Side-chain recognition at the surface of a CULT domain

The target was a CULT domain-containing protein from Gammaproteobacteria, possibly one domain of a longer chain: MSVASVIAFEALQEHDLDGSLEKQKARQDSGRPIRCAHCGQQVSTADQRIEQAGSHAHRFENPAGIVFRIGCFRHAPGCRRAGEATHAWTWFPGRAWSMALCVKCGSHLGWSFGPGSTGDAFYGLILDRLAEEM

The starting design was a 76-residue minibinder: QNLYERRFEALEAAVDNPEEADKRIRRMAQFLPGGDKPFDPNDPDDIERMVRPVIGPEMVDAAREFMARVRERRGQ

Modelled complex:
């Protein structure tokens, strides 16, 4: 695991521990940018972190045998969705997905997952491809 | 530069080289999220299920025909 990945993971865990204080901390942390590791484009902010299926972070394997560590985000305005949405090969049953690419450099940063029976759309972003300011 | 345009160019460039074509199709599966099922480039339904979200629905028939040609050259 890279140093950038460890730092991003630790920052994400910091915000999930106390519901009432988390609301106040989230307002104070809302400006902390999360950037594409390849080009530096801001793609989201720390206050956009959410849990999905009981966790913010997930370790998943895809059909090509690649293991991804993804973090779940409500909004990622620095990503653009690409391709036709589909339910095929999804980690989140009932949710269609599209690729999520960096708006600046086009790097594949993860996926947009559409709304499901249990909630609104969200982004699953590959944590090794993100960077967060210290 | 458009990521879809680059993928389309790479596929067309591999038409005459079955081993390179197979490799490029399998690499496109790197963009799929999830499932316990591996991507099978010999299954026309898997070709469609991968090509639609990664390249575009307009390329499904071409990709299926392309992979059928690759299989034929290997089987001969």
């Amino acid at each position: 695991m890279s140093v950038a990945s460890v730092i991003a993971f630790e920052a994400l865990q910091e915000h999930d521990l106390d519901g009432s204080l988390e609301k106040q901390k989230a307002r104070q942390d809302s400006g902390r940018p999360i950037r594409c590791a390849h080009c530096g484009q801001q793609v989201s902010t720390a206050d956009q972190r959410i849990e999905q299926a009981g966790s913010h972070a997930h370790r998943f394997e895809n059909p090509a045998g690649i293991v991804f560590r993804i973090g779940c985000f409500r909004h990622a305005p620095g990503c653009r969705r690409a391709g036709e949405a589909t339910h095929a090969w999804t980690w989140f049953p009932g949710r269609a997905w599209s690729m999520a690419l960096c708006v600046k450099c086009g790097s594949h940063l993860g996926w947009s997952f559409g709304p499901g029976s249990t909630g609104d759309a969200f982004y699953g972003l590959i944590l090794d491809r993100l960077a967060e300011e210290m | 530069q458009n990521l879809y345009e680059r993928r389309f160019e790479a596929l067309e460039a591999a038409v005459d080289n079955p081993e390179e074509a197979d490799k490029r199709i399998r690499r496109m599966a790197q963009f799929l999220p999830g499932g316990d099922k591996p991507f099978d480039p010999n299954d026309p339904d898997d070709i469609e299920r991968m090509v639609r979200p990664v390249i575009g629905p307009e390329m499904v028939d071409a990709a299926r025909e392309f992979m059928a040609r690759v299989r034929e050259r290997r089987g001969q």

The site centred on the target's tryptophans Trp89, Trp91, Trp97 and Trp111, bordered by Asn62 and Pro63, by acidic Glu84 and Thr86, and by Met99 and His108. The binder's second helix ended at Phe31 and led into a loop, where Leu32 and Pro33 lay among the tryptophans. Its third helix crossed the target loop from Glu84 to Trp89, and its first helix offered Tyr4 to target Met99.

All structures and binding effects described here were computed, and none was measured. Each candidate carried two substitutions in the binder and was compared with the template, the best design up to that point.

The first candidate, Ala29Leu with Pro53Val, ranked about level with the starting design. Position 29 still hydrogen-bonded to target Asn62 through its backbone, which requires no particular side chain. In the third helix, valine rested against target Thr86 and Trp97 much as the similarly sized proline had.

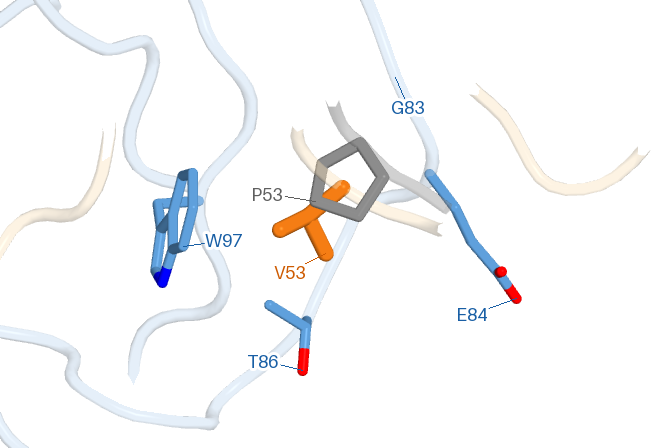
Pro53Val near target Glu84, Thr86 and Trp97, with the old binder overlaid on the new pose; in the close-ups the old side chain is gray, the new one orange and the target blue. Dashes in these pictures mark polar contacts in a single prediction; the text counts only contacts that most of the models share.

With Lys37Ser and Arg52Asp, predicted affinity fell. Serine preserved the loop's backbone hydrogen bond to target Trp89. Arg52, however, had lain along target Glu84 and formed a salt bridge with it. Aspartate made a backbone hydrogen bond but brought one negative charge close to another, the likelier source of the loss.

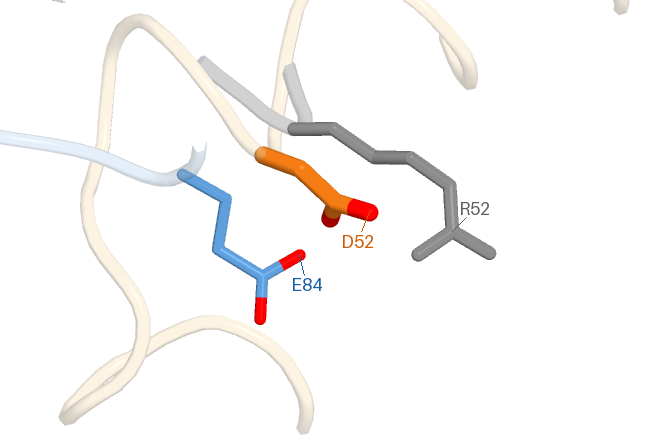
Arg52Asp beside target Glu84.

Gln30Leu with Asp46Phe came out far behind in the prediction. Gln30, in the second helix, had made a backbone hydrogen bond to target Asn62, and Asp46, in the third, had touched target Trp89. Both polar side chains became hydrophobic, but the complex could not be modelled reliably, leaving the cause open.

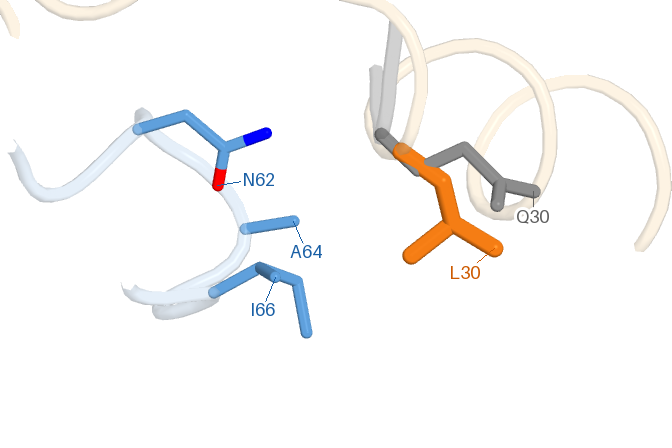
Gln30Leu near target Asn62, Ala64 and Ile66.

Arg49Glu with Pro53Ala ranked better and became the template. Glutamate retained arginine's packing against target Ala88 and Trp89 and added a hydrogen bond to target Thr86, whose hydroxyl is a natural partner for a carboxylate. Alanine, smaller than proline and more comfortable in a helix, left Thr86 but stayed on Trp97. The binder shifted, bringing its Pro33 against target Trp89 and the backbone of its Pro38 into a hydrogen bond with that residue. Either substitution, or both, could have supplied the gain.

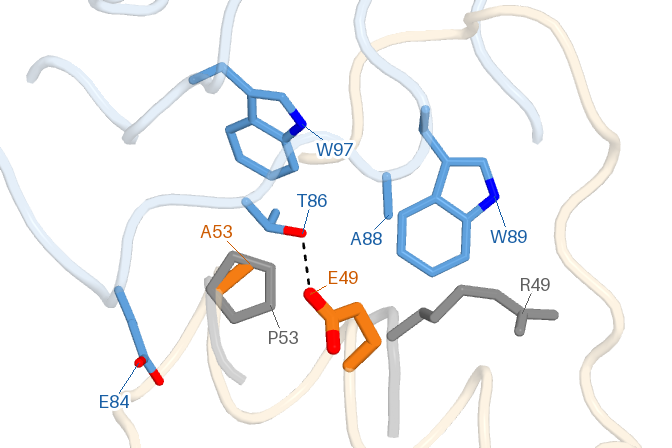
Arg49Glu and Pro53Ala with target Thr86, Ala88, Trp89 and Trp97.

Predicted affinity dropped sharply with Leu32Pro and Pro57Arg. Leu32 had spanned target Pro63, Trp89 and Trp97, whereas the short proline ring reached only Trp97. Arginine, in the loop after the third helix, turned a glancing contact with target Glu84 into a salt bridge. That exposed charge pair apparently could not repay the lost hydrophobic packing.

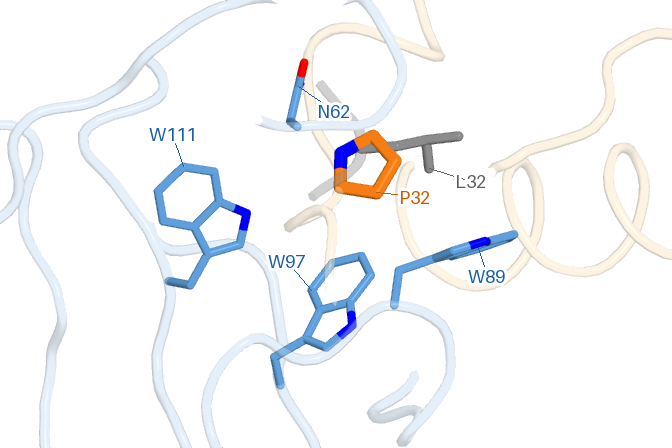
Leu32Pro near target Asn62, Trp89, Trp97 and Trp111, with the old binder overlaid on the new pose.

The candidate bearing Arg52Gly and Ala53Leu ranked far worse, and its placement on the target was uncertain. Glycine removed the side chain that had paired with target Glu84 and may have loosened the helix, while leucine added bulk where alanine had met target Trp97.

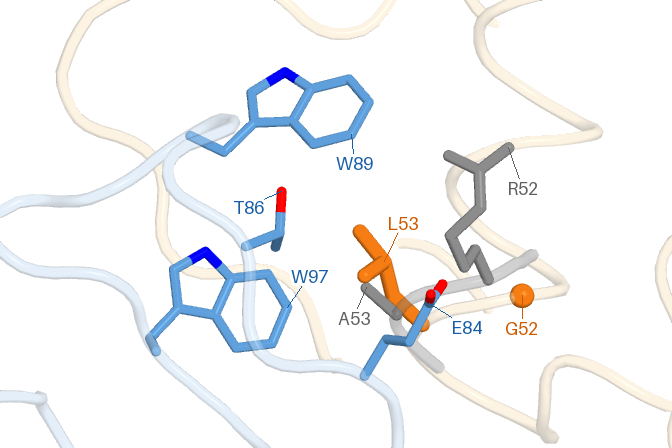
Arg52Gly and Ala53Leu with target Glu84, Thr86, Trp89 and Trp97.

Pro33Asp with Ala53Val brought a steep fall in predicted affinity, again without a dependable model of the complex. Pro33 had nestled among target Trp89, Trp91, Trp97 and Trp111. Aromatic faces suit a proline ring but offer little to a carboxylate stripped of water. Since valine at 53 had been tolerated in the starting design, aspartate was the stronger suspect.

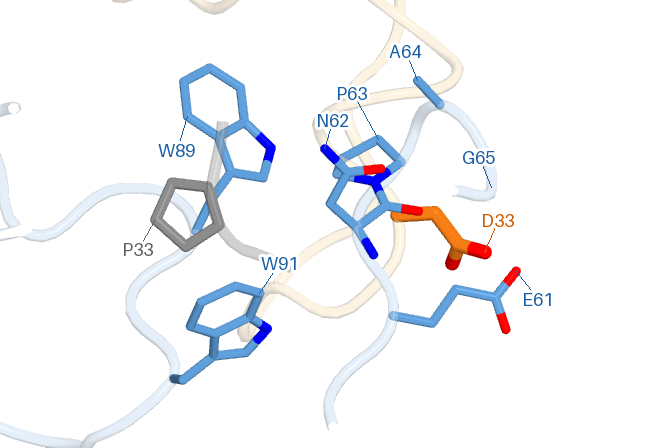
Pro33Asp near target Asn62, Pro63, Trp89 and Trp91, with the variant overlaid on the earlier design's pose.

Phe31Leu with Asp46Gln left predicted affinity essentially unchanged. Leucine took over the packing against target Met99 and His108 and kept the backbone hydrogen bond to target Trp111, suggesting that an aromatic ring was dispensable here. Glutamine stayed on target Trp89. As the binder moved, contacts gained by its first helix were accompanied by losses in the central loop and third helix.

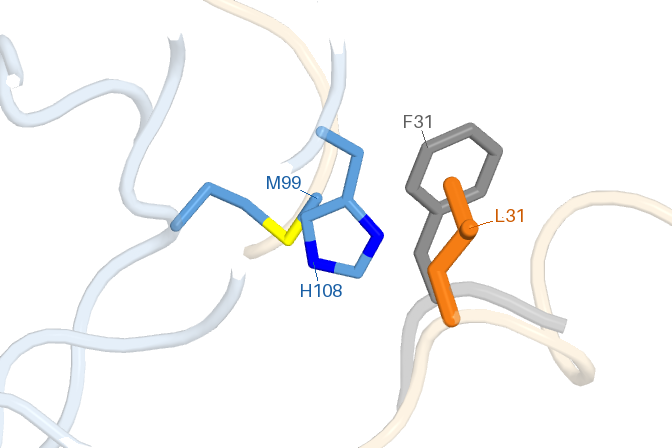
Phe31Leu beside target Met99 and His108.

Leu32Met with Pro33Asp ranked far below the template. Both loop residues had packed among the target tryptophans, and no trustworthy binding arrangement emerged for their replacements. Methionine is still hydrophobic, so the recurrence of Asp33 in a large loss pointed again to charge in the aromatic pocket.

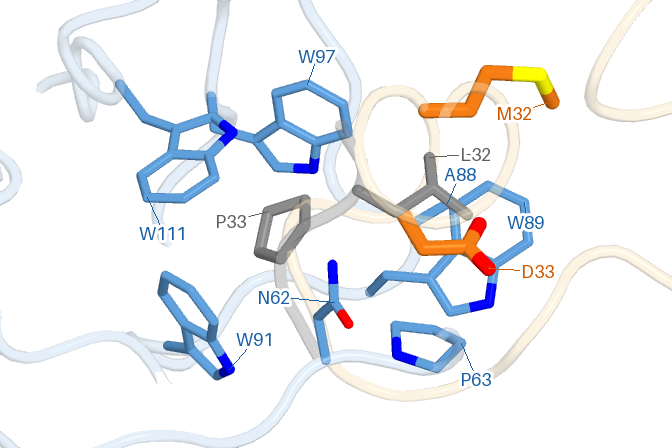
Leu32Met and Pro33Asp with target Pro63, Trp89, Trp91, Trp97 and Trp111, the variant overlaid on the earlier design's pose.

The prediction barely distinguished Lys37Arg with Arg73Ala from the template. Arginine, long and positive like lysine, lay against target Trp89 in its place. Position 73, in the fourth helix, made no lasting contact with the target in either form.

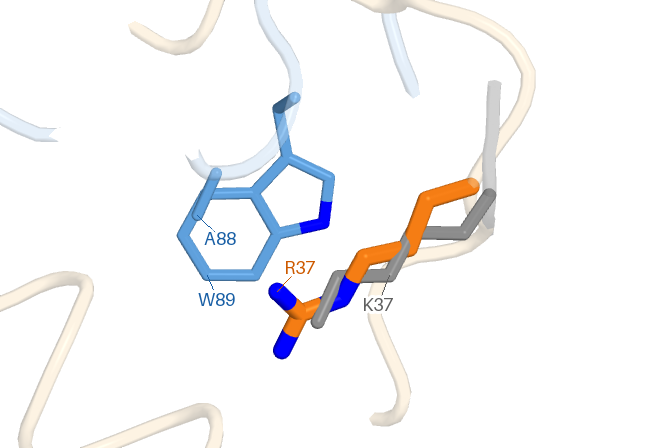
Lys37Arg beside target Ala88 and Trp89.

For Ala29Gln with Leu32Ile, the ranking stayed about the same. Both positions kept their backbone hydrogen bonds to target Asn62, and isoleucine covered target Pro63, Trp89 and Trp97 as leucine had. Although the binder shifted and gave up some other contacts with Trp89, a hydrophobic side chain of leucine's size seemed sufficient at 32.

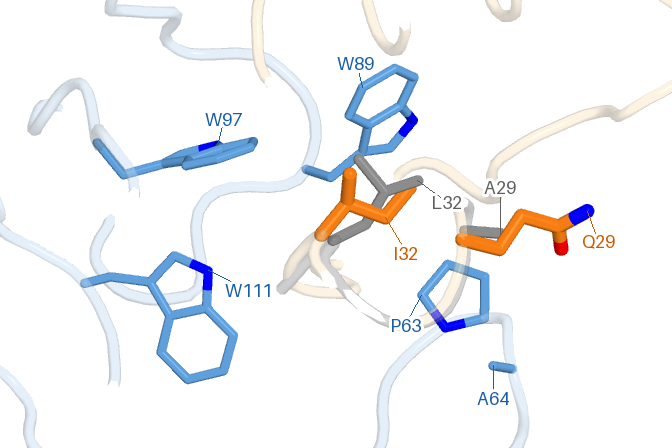
Ala29Gln and Leu32Ile with target Pro63, Ala64, Trp89 and Trp97.

Phe39Ile with Ala53Ile came out behind in the prediction. In the loop, Ile39 still touched target Pro63 and Trp89, while Ile53 extended beyond target Trp97 to Thr86 and Trp89. The binder shifted, and its Lys37 and Pro38 lost their hold on Trp89. Extra bulk at 53 may have displaced the loop, though the missing ring at 39 could also have mattered.

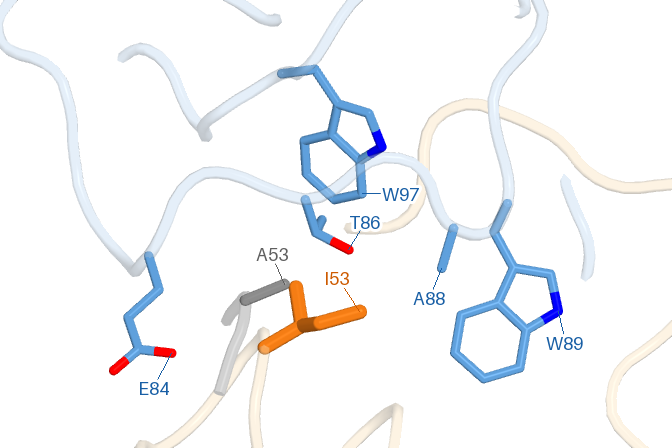
Ala53Ile among target Thr86, Trp89 and Trp97.

Gly34Arg with Asp46Phe lowered predicted affinity greatly. Arginine kept glycine's backbone hydrogen bond to target Trp89 and spread over target Trp89, Thr90 and Trp91, while phenylalanine replaced aspartate against Trp89. Yet binder Pro38 and Phe39 parted from that tryptophan, suggesting that the larger side chains crowded an already occupied surface.

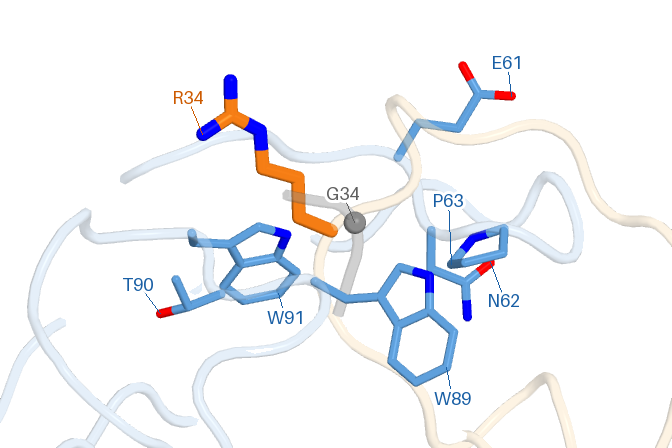
Gly34Arg near target Pro63, Trp89, Thr90 and Trp91.

The combination of Glu49Asn and Ala53His ranked much worse. Asparagine, shorter than glutamate, still touched target Trp89 but lost Ala88 and the hydrogen bond to Thr86. Histidine left target Trp97 for Glu84 and Thr86, hydrogen-bonding to the Glu84 backbone. This new bond apparently did not compensate for the third helix's altered seating.

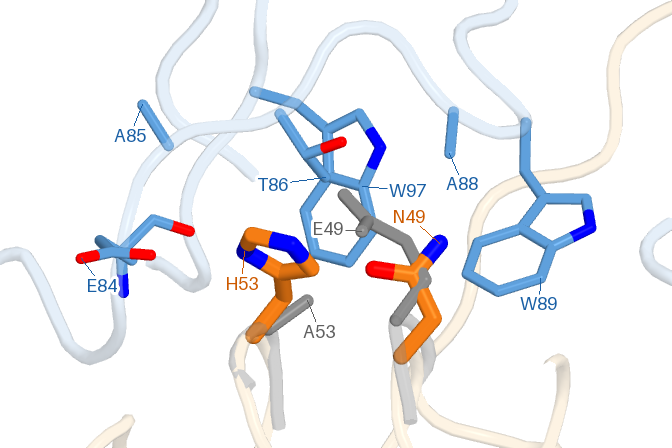
Glu49Asn and Ala53His with target Glu84, Thr86, Ala88, Trp89 and Trp97.

Predicted affinity declined with Asp36Arg and Asp46Leu. Loop position 36 merely grazed the target, at Thr90 before and Glu61 afterwards. Leucine remained on target Trp89, but binder Pro38 lost its hydrogen bond there and binder Phe39 left target Pro63. The same losses had accompanied Gln46 without a penalty, so these contacts did not explain the decline.

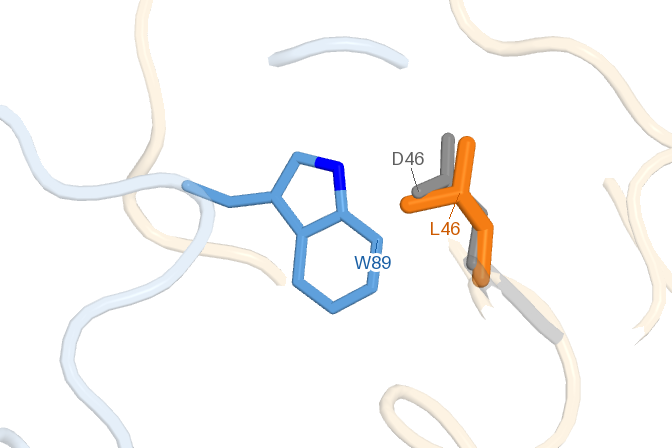
Asp46Leu beside target Trp89.

Gly34Arg with Glu49Gln finished far behind in the prediction. This time arginine lay against target Pro63, and the backbone hydrogen bond from 34 to target Trp89 disappeared, as did binder Pro33's contact with that residue. Glutamine kept Trp89 but lost target Thr86 and Ala88. Both Arg34 candidates had thus ranked much worse, consistent with a loop that needed glycine's small size or flexibility.

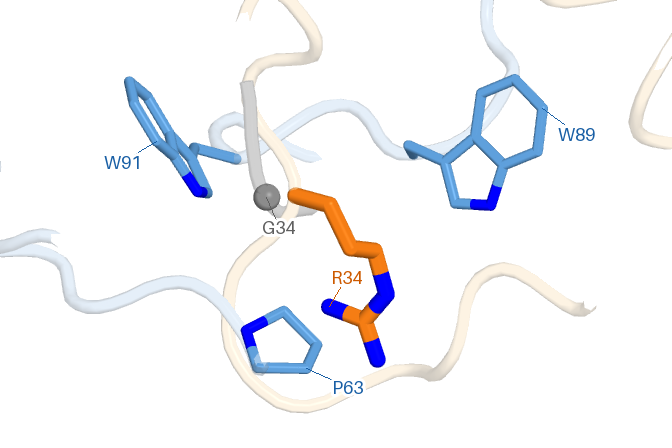
Gly34Arg with target Pro63, Trp89 and Trp91, the old binder overlaid on the new pose.

With Asn2Thr and Arg52Phe, predicted affinity rose, and this candidate became the template. Asn2 had made no stable contact, whereas threonine packed against target Cys105. The first helix settled alongside, with binder Leu3 touching target His38 and hydrogen-bonding to the Cys105 backbone, and binder Tyr4 meeting target Leu101. Phenylalanine gave up the salt bridge to target Glu84 but kept the packing and backbone hydrogen bond. Covering Glu84 may therefore have mattered more than pairing with its charge, although the two substitutions could not be credited separately.

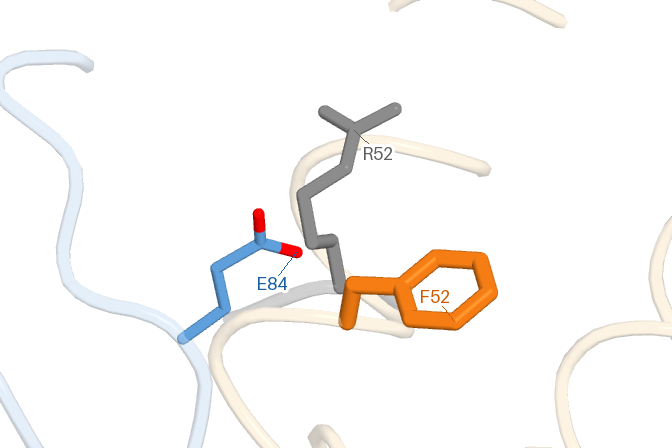
Arg52Phe beside target Glu84.

Tyr4Met with Phe52Arg ranked worse than this new template. Tyrosine had packed against target Leu101 and Gly106, but methionine only brushed target Met99, and binder Thr2 and Leu3 lost their contacts with target Cys105 and His38. Arginine restored the Glu84 salt bridge without rescuing the ranking. The aromatic ring at 4 plausibly helped to seat the start of the chain, though losing Phe52 may also have contributed.

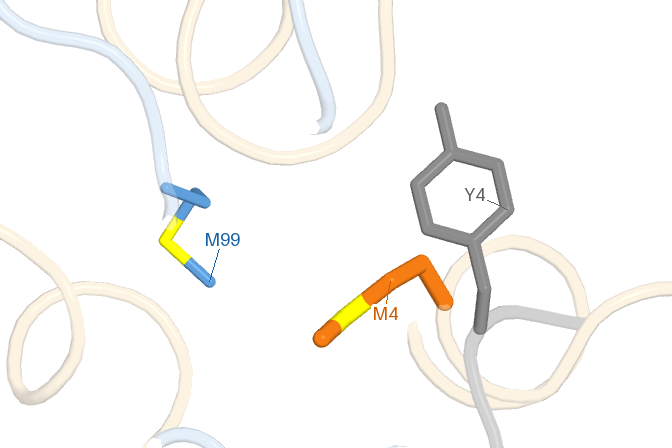
Tyr4Met near target Met99, with the old binder overlaid on the new pose.

The best design therefore carried Asn2Thr, Arg49Glu, Arg52Phe and Pro53Ala. It ranked far better than the starting design, and its interface was predicted with confidence: QTLYERRFEALEAAVDNPEEADKRIRRMAQFLPGGDKPFDPNDPDDIEEMVFAVIGPEMVDAAREFMARVRERRGQ

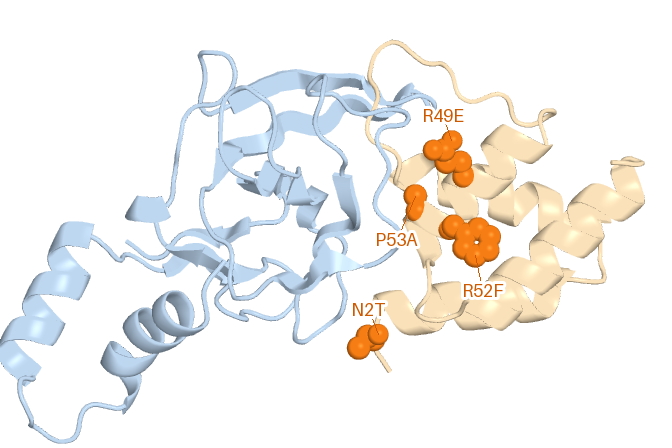
The whole final complex, with the target pale blue, the binder pale orange and the side chains that differ from the start shown as orange spheres.

For this target, the predictions favored a compact hydrophobic loop among the tryptophans, with leucine or isoleucine at binder position 32, proline at 33, glycine at 34 and phenylalanine retained at 39. Before the loop, position 31 accepted phenylalanine or leucine, and 29 tolerated varied side chains because it bonded through its backbone. On the third helix, they favored a polar residue at 46, glutamate at 49 to reach target Thr86, phenylalanine at 52 over target Glu84, and a small residue at 53 against target Trp97. Thr2, Leu3 and Tyr4 provided a further foothold around target Leu101 and Cys105.

With the caution that every substitution was assessed in a pair, the predictions argued against proline at 32, aspartate at 33, arginine at 34, large hydrophobic groups at 46, amides at 49, aspartate or glycine at 52, and anything larger than valine at 53. Preserving the fit around the target's tryptophans appeared to count for more than adding bulk or salt bridges at their edge.